Q: The target is a four helix bundle protein from the Patescibacteria group: MQDTQFHKELYELMDRYVNRVYDASKKFPKDELFGVTSQLRRAALSVVLNYIEGYARQRNAVLKNFLETSYGSLKESKYLIDFSFGRKYINDMEHKELIEFNDRIGRMLWGIFTKL

The starting binder is a nanobody, numbered sequentially along its chain: EVQLVESGGGLVQPGGSLRLSCAASGRGFIINIMAWYRQAPGKGRELVAGINSRGDTEYADSVKGRFTISRDNAKNTLYLQMNSLRPEDTAVYYCAAQVFRRDPDTLIWRDFYIYWGQGTLVTVSS

Co-folded model of the target and the binder:
């Protein structure tokens, strides 16, 4: 993860993902305030915040742990997006958009892992 | 660490109003949800109202239309405007915050942590 352009693109993609998660979850039912709404937003934040931590610490075991946590949180958020879609909390367009962000972030994170 | 400091409690006559405040202080955290809980003598602690960082709110049925929760995100301060107070609103009111922060040992951003204030007494009596 030494390419400044790759880092910029991944960071910007993660930031957009988090913002889109927040926008989509704003309309979730109020009884999810402490449930799915909270958990989806936490997972999305964890993706970008752990990525930032890992980027700052390059080339050690601590770096790997941050990146693995970011990736794991990405998978958790994908499940919660799919769950929210099944509950009809988000529509087809929102679901497709969020999954597309999630998949692209995942491929870019996996690209980092193959170079560790 | 996160610290929560409540203020604004006191004695008020039925039909009166009070405004509670809760200031959150500290660094290195993102507040997800802030809430007011209350505990009347001999009762369990119950949710009064909650608000997330985007302004979405939830109220206990018993306070809807009378209480208003709000927050000032710039000041990390939570408010509860209590109008048309009744004797059954008498309780210790607690501020709570659900925050996202680093684990202090691993520095990993993974879990929510819940912090509580010490409480402020509201007495509604003639």
């Amino acid at each position: 993860m030494q390419d400044t352009q790759f880092h910029k693109e991944l960071y910007e993609l993660m930031d957009r993902y988090v913002n889109r998660v927040y926008d989509a979850s704003k309309k979730f039912p109020k009884d999810e305030l402490f449930g799915v709404t909270s958990q989806l937003r936490r997972a999305a934040l964890s993706v970008v915040l752990n990525y930032i931590e890992g980027y700052a610490r390059q080339r050690n075991a601590v770096l790997k742990n941050f990146l693995e946590t970011s990736y794991g949180s990405l998978k958790e958020s994908k499940y919660l997006i799919d769950f929210s879609f099944g509950r009809k909390y988000i529509n087809d367009m929102e679901h497709k958009e969020l999954i597309e962000f999630n998949d692209r972030i995942g491929r870019m994170l996996w690209g980092i892992f193959t170079k560790l | 660490e996160v610290q929560l400091v409540e203020s604004g409690g006191g004695l008020v006559q039925p039909g009166g109003s009070l405004r509670l405040s809760c200031a959150a202080s500290g660094r290195g955290f993102i507040i997800n949800i802030m809430a007011w809980y209350r505990q009347a003598p001999g009762k369990g602690r119950e949710l009064v109202a909650g608000i997330n960082s985007r302004g979405d709110t939830e109220y206990a049925d018993s306070v809807k239309g009378r209480f208003t929760i709000s927050r000032d995100n710039a000041k990390n301060t939570l408010y509860l405007q209590m109008n048309s107070l009744r004797p059954e609103d008498t309780a210790v009111y607690y501020c709570a915050a659900q925050v996202f922060r680093r684990d202090p040992d691993t520095l990993i951003w993974r879990d929510f942590y819940i912090y509580w204030g010490q409480g402020t007494l509201v007495t509604v009596s003639s």

A: All structures here are computed, as is every verdict that binding rises, falls or holds steady; nothing is measured.

Q: The first step pairs the binder substitutions W109Y and F112S in CDR3. What happens?

A: W109 lies against the target's L49 and E53 and hydrogen-bonds to S46, N50 and E53, while F112 rests on the target's S38 and R42. The pair is predicted to weaken binding, so the start remains the incumbent, the best design so far. The variant cannot be placed reliably on the target, leaving no contacts to show which substitution is responsible.

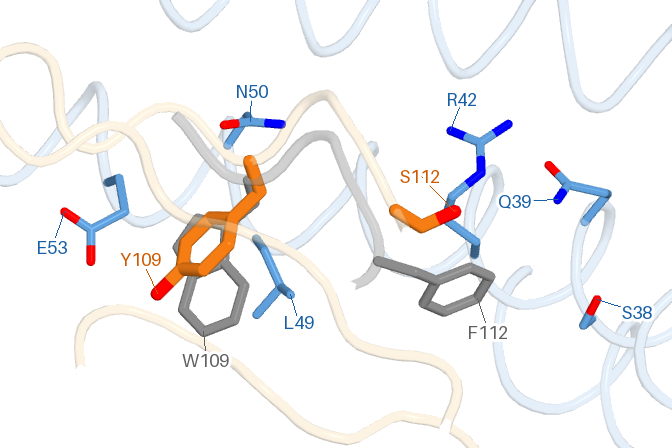
W109Y and F112S are shown with old side chains in gray, new ones in orange, and target S38, R42, L49, N50 and E53 in blue. In every panel, a dashed line is a polar contact in that particular model; a bond that most other predictions lack is treated as absent in the text.

Q: What if F112S comes with E58I instead?

A: E58, in CDR2, only grazes the target's K30, D31, L33 and F34. This combination is strongly favored by the calculation, and both substitutions carry forward. I58 settles against target K30 and L33, S112 still meets target R42, and the binder's I33, N52 and R54 gain contacts. A smaller residue at 112 may let the binder seat more closely, though neither substitution can be credited alone.

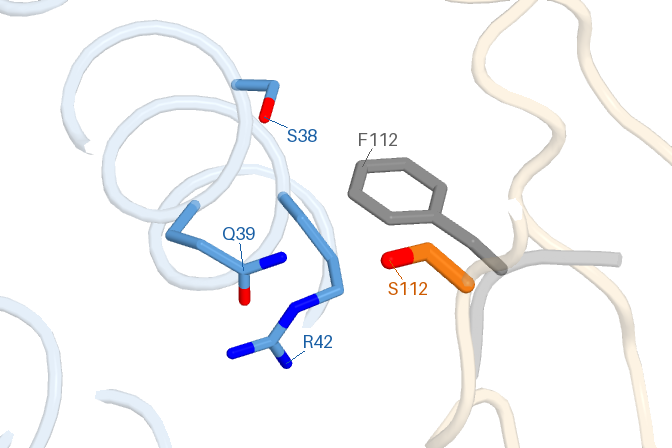
F112S is shown beside target S38, Q39 and R42.

Q: How does S53L fare in CDR2?

A: S53 makes only glancing contact with the target's Y22. Leucine is expected to enhance affinity and joins the incumbent. It reaches target L45, probably burying a nonpolar patch of helix that the short, polar serine leaves uncovered.

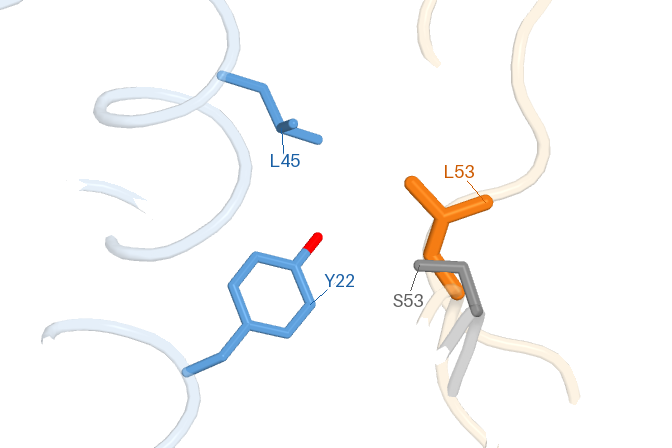
S53L appears with target Y22 and L45.

Q: And next door, R54N?

A: R54 hydrogen-bonds to the target's N19, lies along Y22 and forms a salt bridge with D23, although it also sits near the positive K26. The variant is a far poorer predicted binder. N54 merely brushes target Y22, presumably because it lacks both the reach and the charge for arginine's polar contacts.

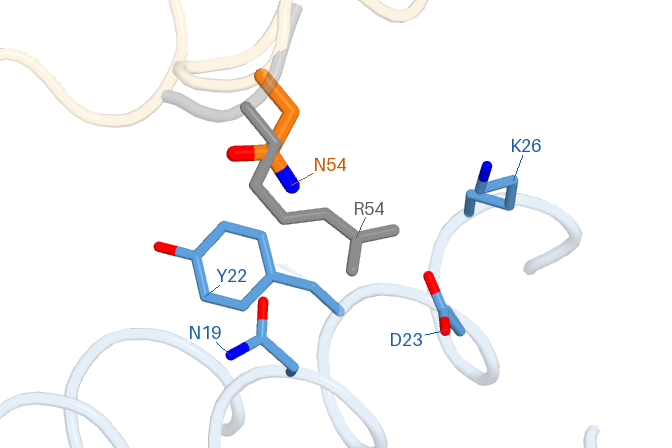
R54N is drawn with target N19, Y22, D23 and K26.

Q: What does F100L do in CDR3?

A: F100 covers the target's R42, L45, S46 and L49 along one helix. Predicted binding is about the same, and the incumbent stays. L100 retains only target R42 and L45, while binder R110 gains a hydrogen bond to target T69. A smaller hydrophobic side chain seems adequate here.

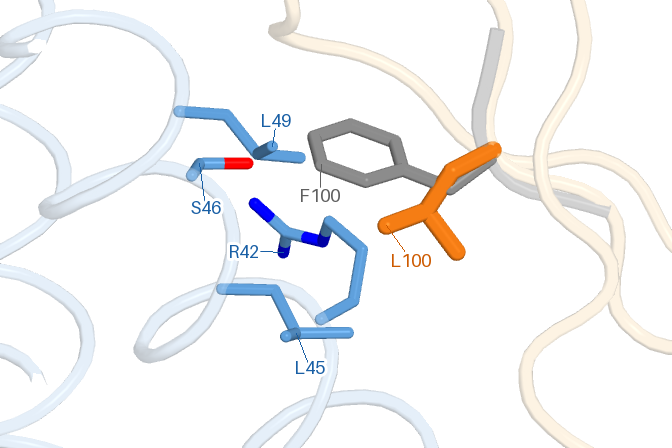
F100L is shown against target R42, L45, S46 and L49.

Q: What about L107N, further along that loop?

A: L107 leans on the target's F66. The calculation has no real preference, so leucine is kept. Asparagine touches the same ring, which suggests that this contact does not demand a hydrophobic residue.

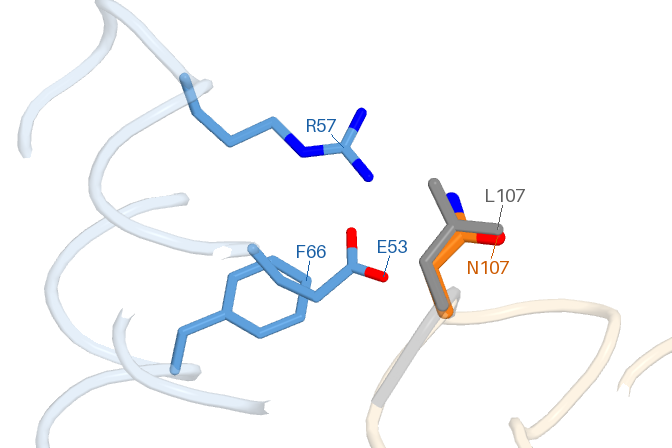
L107N appears near target E53, R57 and F66.

Q: Suppose A97I and F100W are made together in CDR3?

A: A97 scarcely reaches the target's F34, and F100 spans the target helix from R42 to L49. The step is expected to reduce affinity sharply, and no dependable bound arrangement emerges. Both side chains grow, so crowding is plausible, but it cannot be assigned to either one.

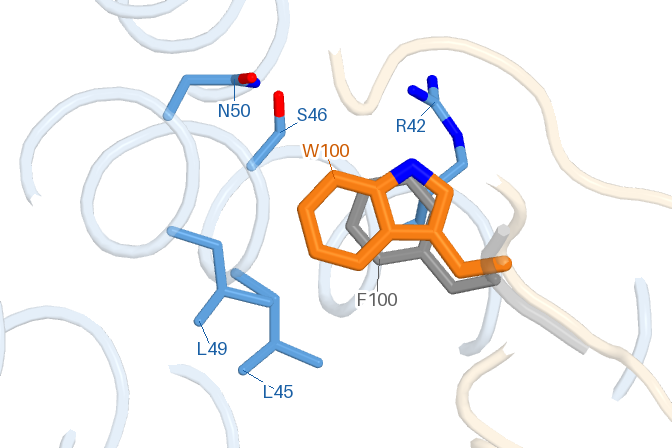
F100W is drawn with target R42, L45, S46, L49 and N50.

Q: How does D56E compare with the incumbent?

A: D56, in CDR2, forms a salt bridge with the target's K26. Expected affinity hardly moves, and aspartate stays. Glutamate preserves the bridge but approaches the negative D23 of the target, while binder L53 picks up target Y22. Either acid appears able to serve.

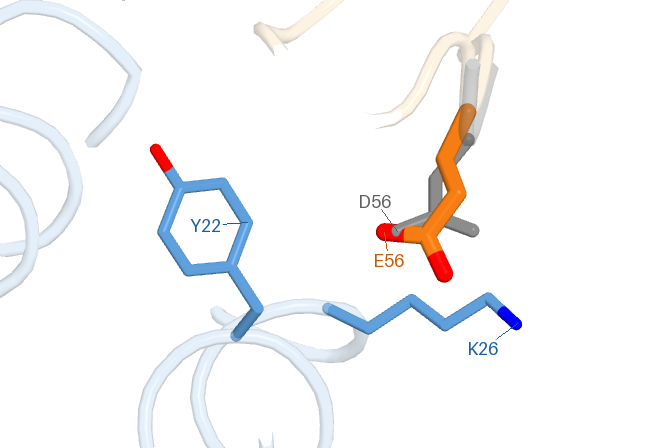
D56E is shown beside target Y22 and K26.

Q: What comes of N52W, also in CDR2?

A: N52 sits against the target's Y22. Tryptophan is disfavored by the calculation, even though it adds contacts with target L33, T37, S38 and R41. Binder R54 loses its bonds to target D23 and the N19 backbone, pairing with D15 instead, and binder I33 leaves target S38. The bulky ring probably displaces its neighbors at a cost that the new contacts do not repay.

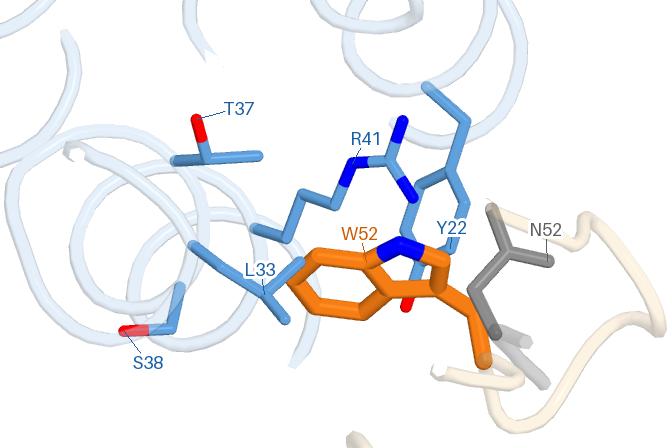
N52W appears among target Y22, L33, T37, S38 and R41.

Q: And Q98D with I108P, both in CDR3?

A: Q98 touches the target's F34 and S38 and hydrogen-bonds to the S38 backbone; I108 rests on target F66 and T69. Together the substitutions give a poorer predicted binder. D98 keeps only target F34, P108 retains both partners, and binder W109 no longer lies against target E53. Proline may constrain the loop awkwardly, but this step does not separate the two effects.

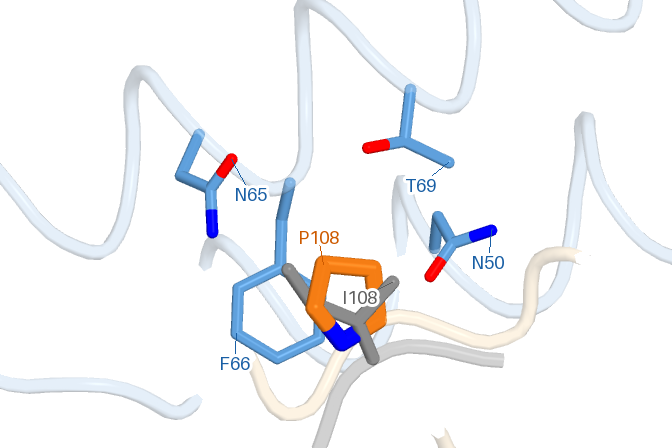
I108P is shown with target N50, N65, F66 and T69.

Q: What if Q98D is combined with I58E, which restores the starting glutamate?

A: I58 contacts the target's L33, and Q98 its F34 and S38. Predicted binding is essentially level, so the incumbent stands. E58 only skims target K30 and L33. D98 loses the hydrogen bond to the target's S38 backbone, but binder N32 gains one there. The tolerance for glutamate hints that F112S matters more than E58I in their joint gain, although the background differs.

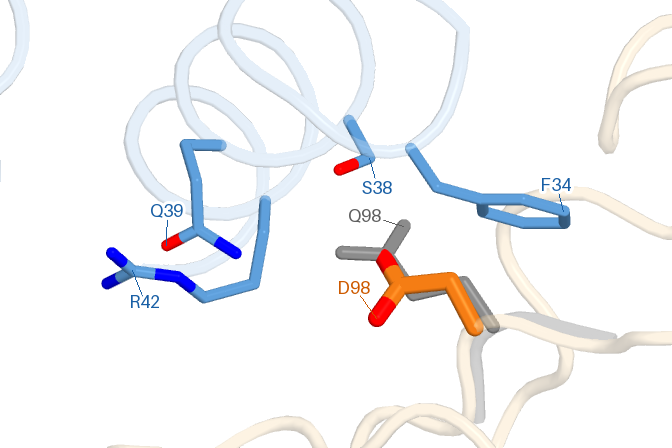
Q98D is drawn beside target F34, S38, Q39 and R42.

Q: How is L53G judged?

A: L53 nestles against the target's L45. Glycine is predicted to weaken binding. It makes no lasting contact with the target, and binder L107 also comes away from target F66. With serine and glycine both ranking below leucine, nonpolar contact with target L45 is the likely benefit at this position.

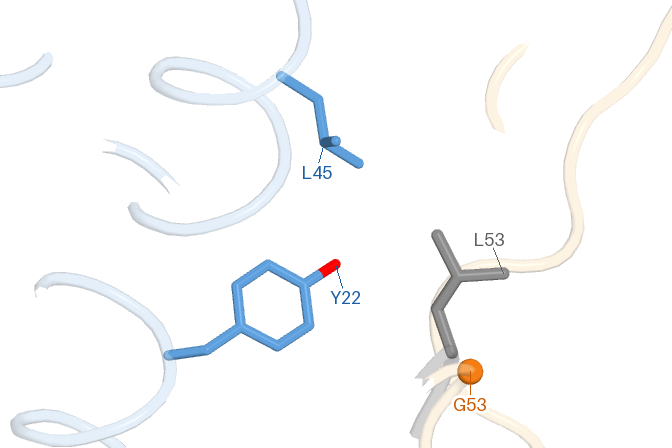
L53G appears with target Y22 and L45.

Q: What about R54T in CDR2 together with I114L in CDR3?

A: R54 engages the target's N19, Y22 and D23, and I114 touches target F34. The calculation strongly disfavors the pair. L114 still meets target F34, whereas T54 keeps target Y22 but loses the hydrogen bonds and salt bridge. Given the result for R54N, the missing arginine is the likelier cause.

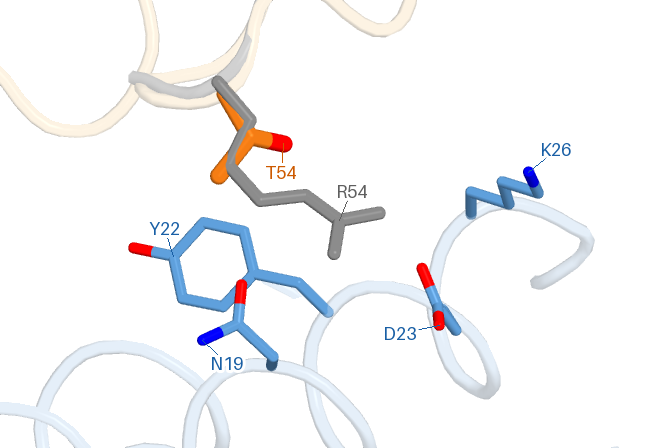
R54T is shown with target N19, Y22, D23 and K26.

Q: What does Q98D do by itself?

A: Q98 contacts the target's F34 and S38, with a hydrogen bond to the latter's backbone. Computed binding is little changed, and glutamine is retained. Aspartate touches both residues without that bond, which therefore looks dispensable. This points to I108P, alone or in concert with Q98D, as the source of that pair's loss.

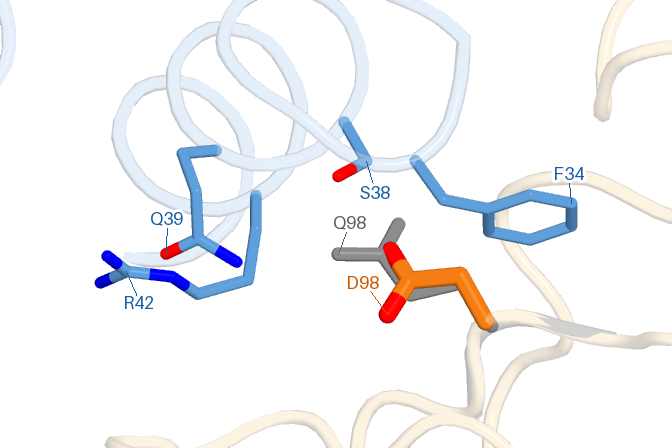
Q98D appears near target F34, S38, Q39 and R42.

Q: How do I33K in CDR1 and A97T in CDR3 fare together?

A: I33 fits against the target's L33, F34 and S38, while A97 is at the fringe of target F34. This step is predicted to weaken binding greatly, and the model gives no trustworthy placement. Burying a lysine charge against nonpolar residues could be costly, but a contribution from A97T cannot be excluded.

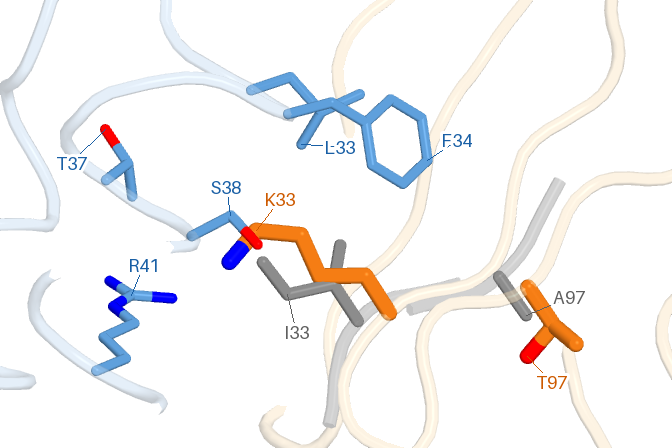
I33K and A97T are drawn with target L33, F34, T37, S38 and R41.

Q: What happens with N52D?

A: N52 has the target's Y22 as its one partner. The aspartate variant is a better predicted binder and becomes the incumbent. D52 keeps that contact and adds a salt bridge with target R41, although binder W109 loses a backbone hydrogen bond to target S46. Unlike tryptophan, aspartate supplies a complementary charge with almost no change in size, which probably explains the difference.

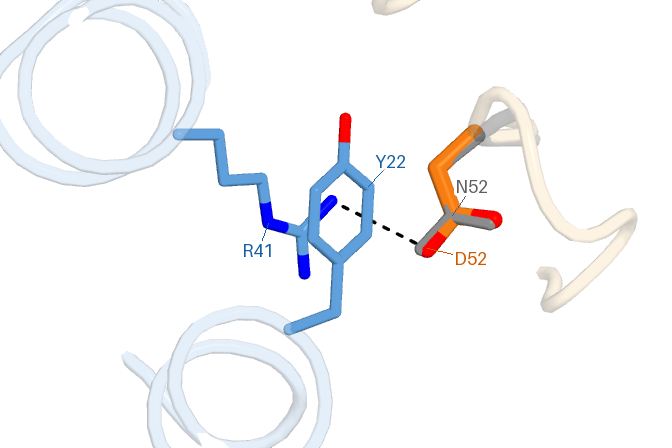
N52D is shown beside target Y22 and R41.

Q: And R54S combined with R110W?

A: R54 still holds the target's N19, Y22 and D23; R110, in CDR3, only brushes target T69. Affinity is expected to fall steeply. S54 has no stable partner, W110 just grazes target R42 and T69, and the binder's I30, N32 and L53 lose contacts with target L49 or L45. The result fits the other replacements of R54, though R110W may add to it.

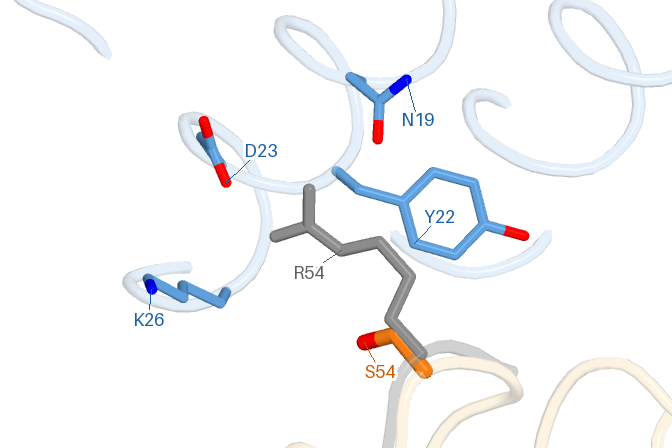
R54S appears with target N19, Y22, D23 and K26.

Q: What about R102L and R110S, both in CDR3?

A: R102 forms a salt bridge with the target's E53, while R110 has only its light touch on target T69. The pair is disfavored by the calculation. Neither new residue keeps a steady hold on the target, and binder W109 loses its hydrogen bond to target E53. Loss of the bonds to that glutamate is the likely reason, but the substitutions are not tested separately.

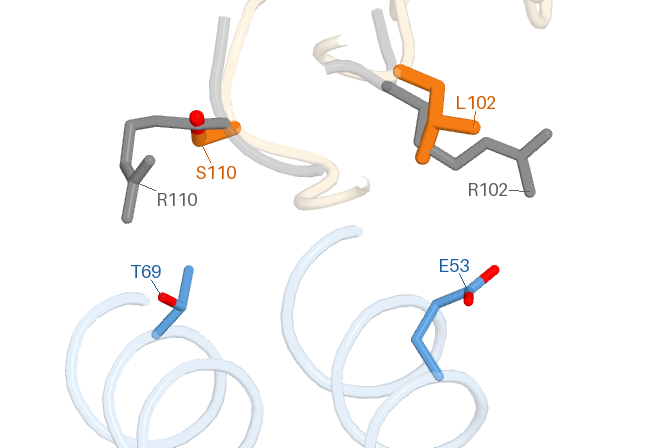
R102L and R110S are shown with target E53 and T69.

Q: Which design ranks highest overall?

A: It carries N52D, S53L, E58I and F112S, and is a far better predicted binder than the start, with a confidently modelled interface. Its sequence is: EVQLVESGGGLVQPGGSLRLSCAASGRGFIINIMAWYRQAPGKGRELVAGIDLRGDTIYADSVKGRFTISRDNAKNTLYLQMNSLRPEDTAVYYCAAQVFRRDPDTLIWRDSYIYWGQGTLVTVSS

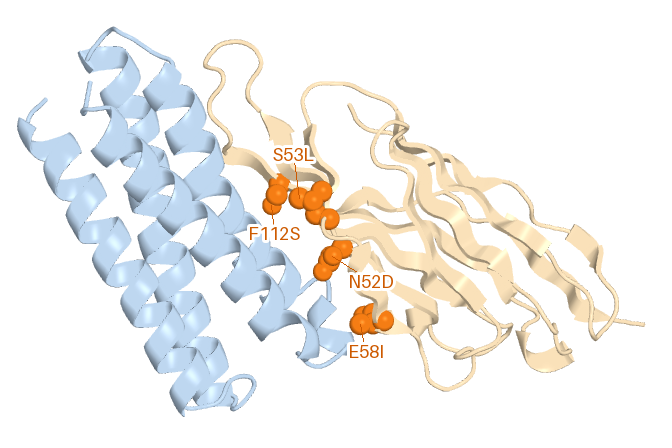
The whole complex is shown with the target in pale blue, the binder in pale orange, and side chains that differ from the start as orange spheres.

Q: What does this target want from a binder?

A: In CDR2, the predictions favor matched charges beside a hydrophobic contact: arginine at 54 for target N19 and D23, a compact acid at 52 for target R41, and leucine at 53 for target L45. Either acid at 56 pairs with target K26. The case for R54 is clearest, since every variant lacking it ranks far lower.

Elsewhere, the evidence comes mostly from paired substitutions and is less certain. It favors a nonpolar residue at 33 against target L33 and F34, isoleucine at 108 against target F66, the binder's R102 and W109 around target E53, and serine at 112 beside target R42. Position 100 accepts phenylalanine or leucine, while 58, 98 and 107 tolerate the alternatives tried in later steps.

The predictions argue against shortening 53 or 54 and against bulk at 52. More tentatively, they disfavor lysine at 33, proline at 108, and enlarging 97 and 100 together. Added contact seems to help only when the existing charge pairs stay in place.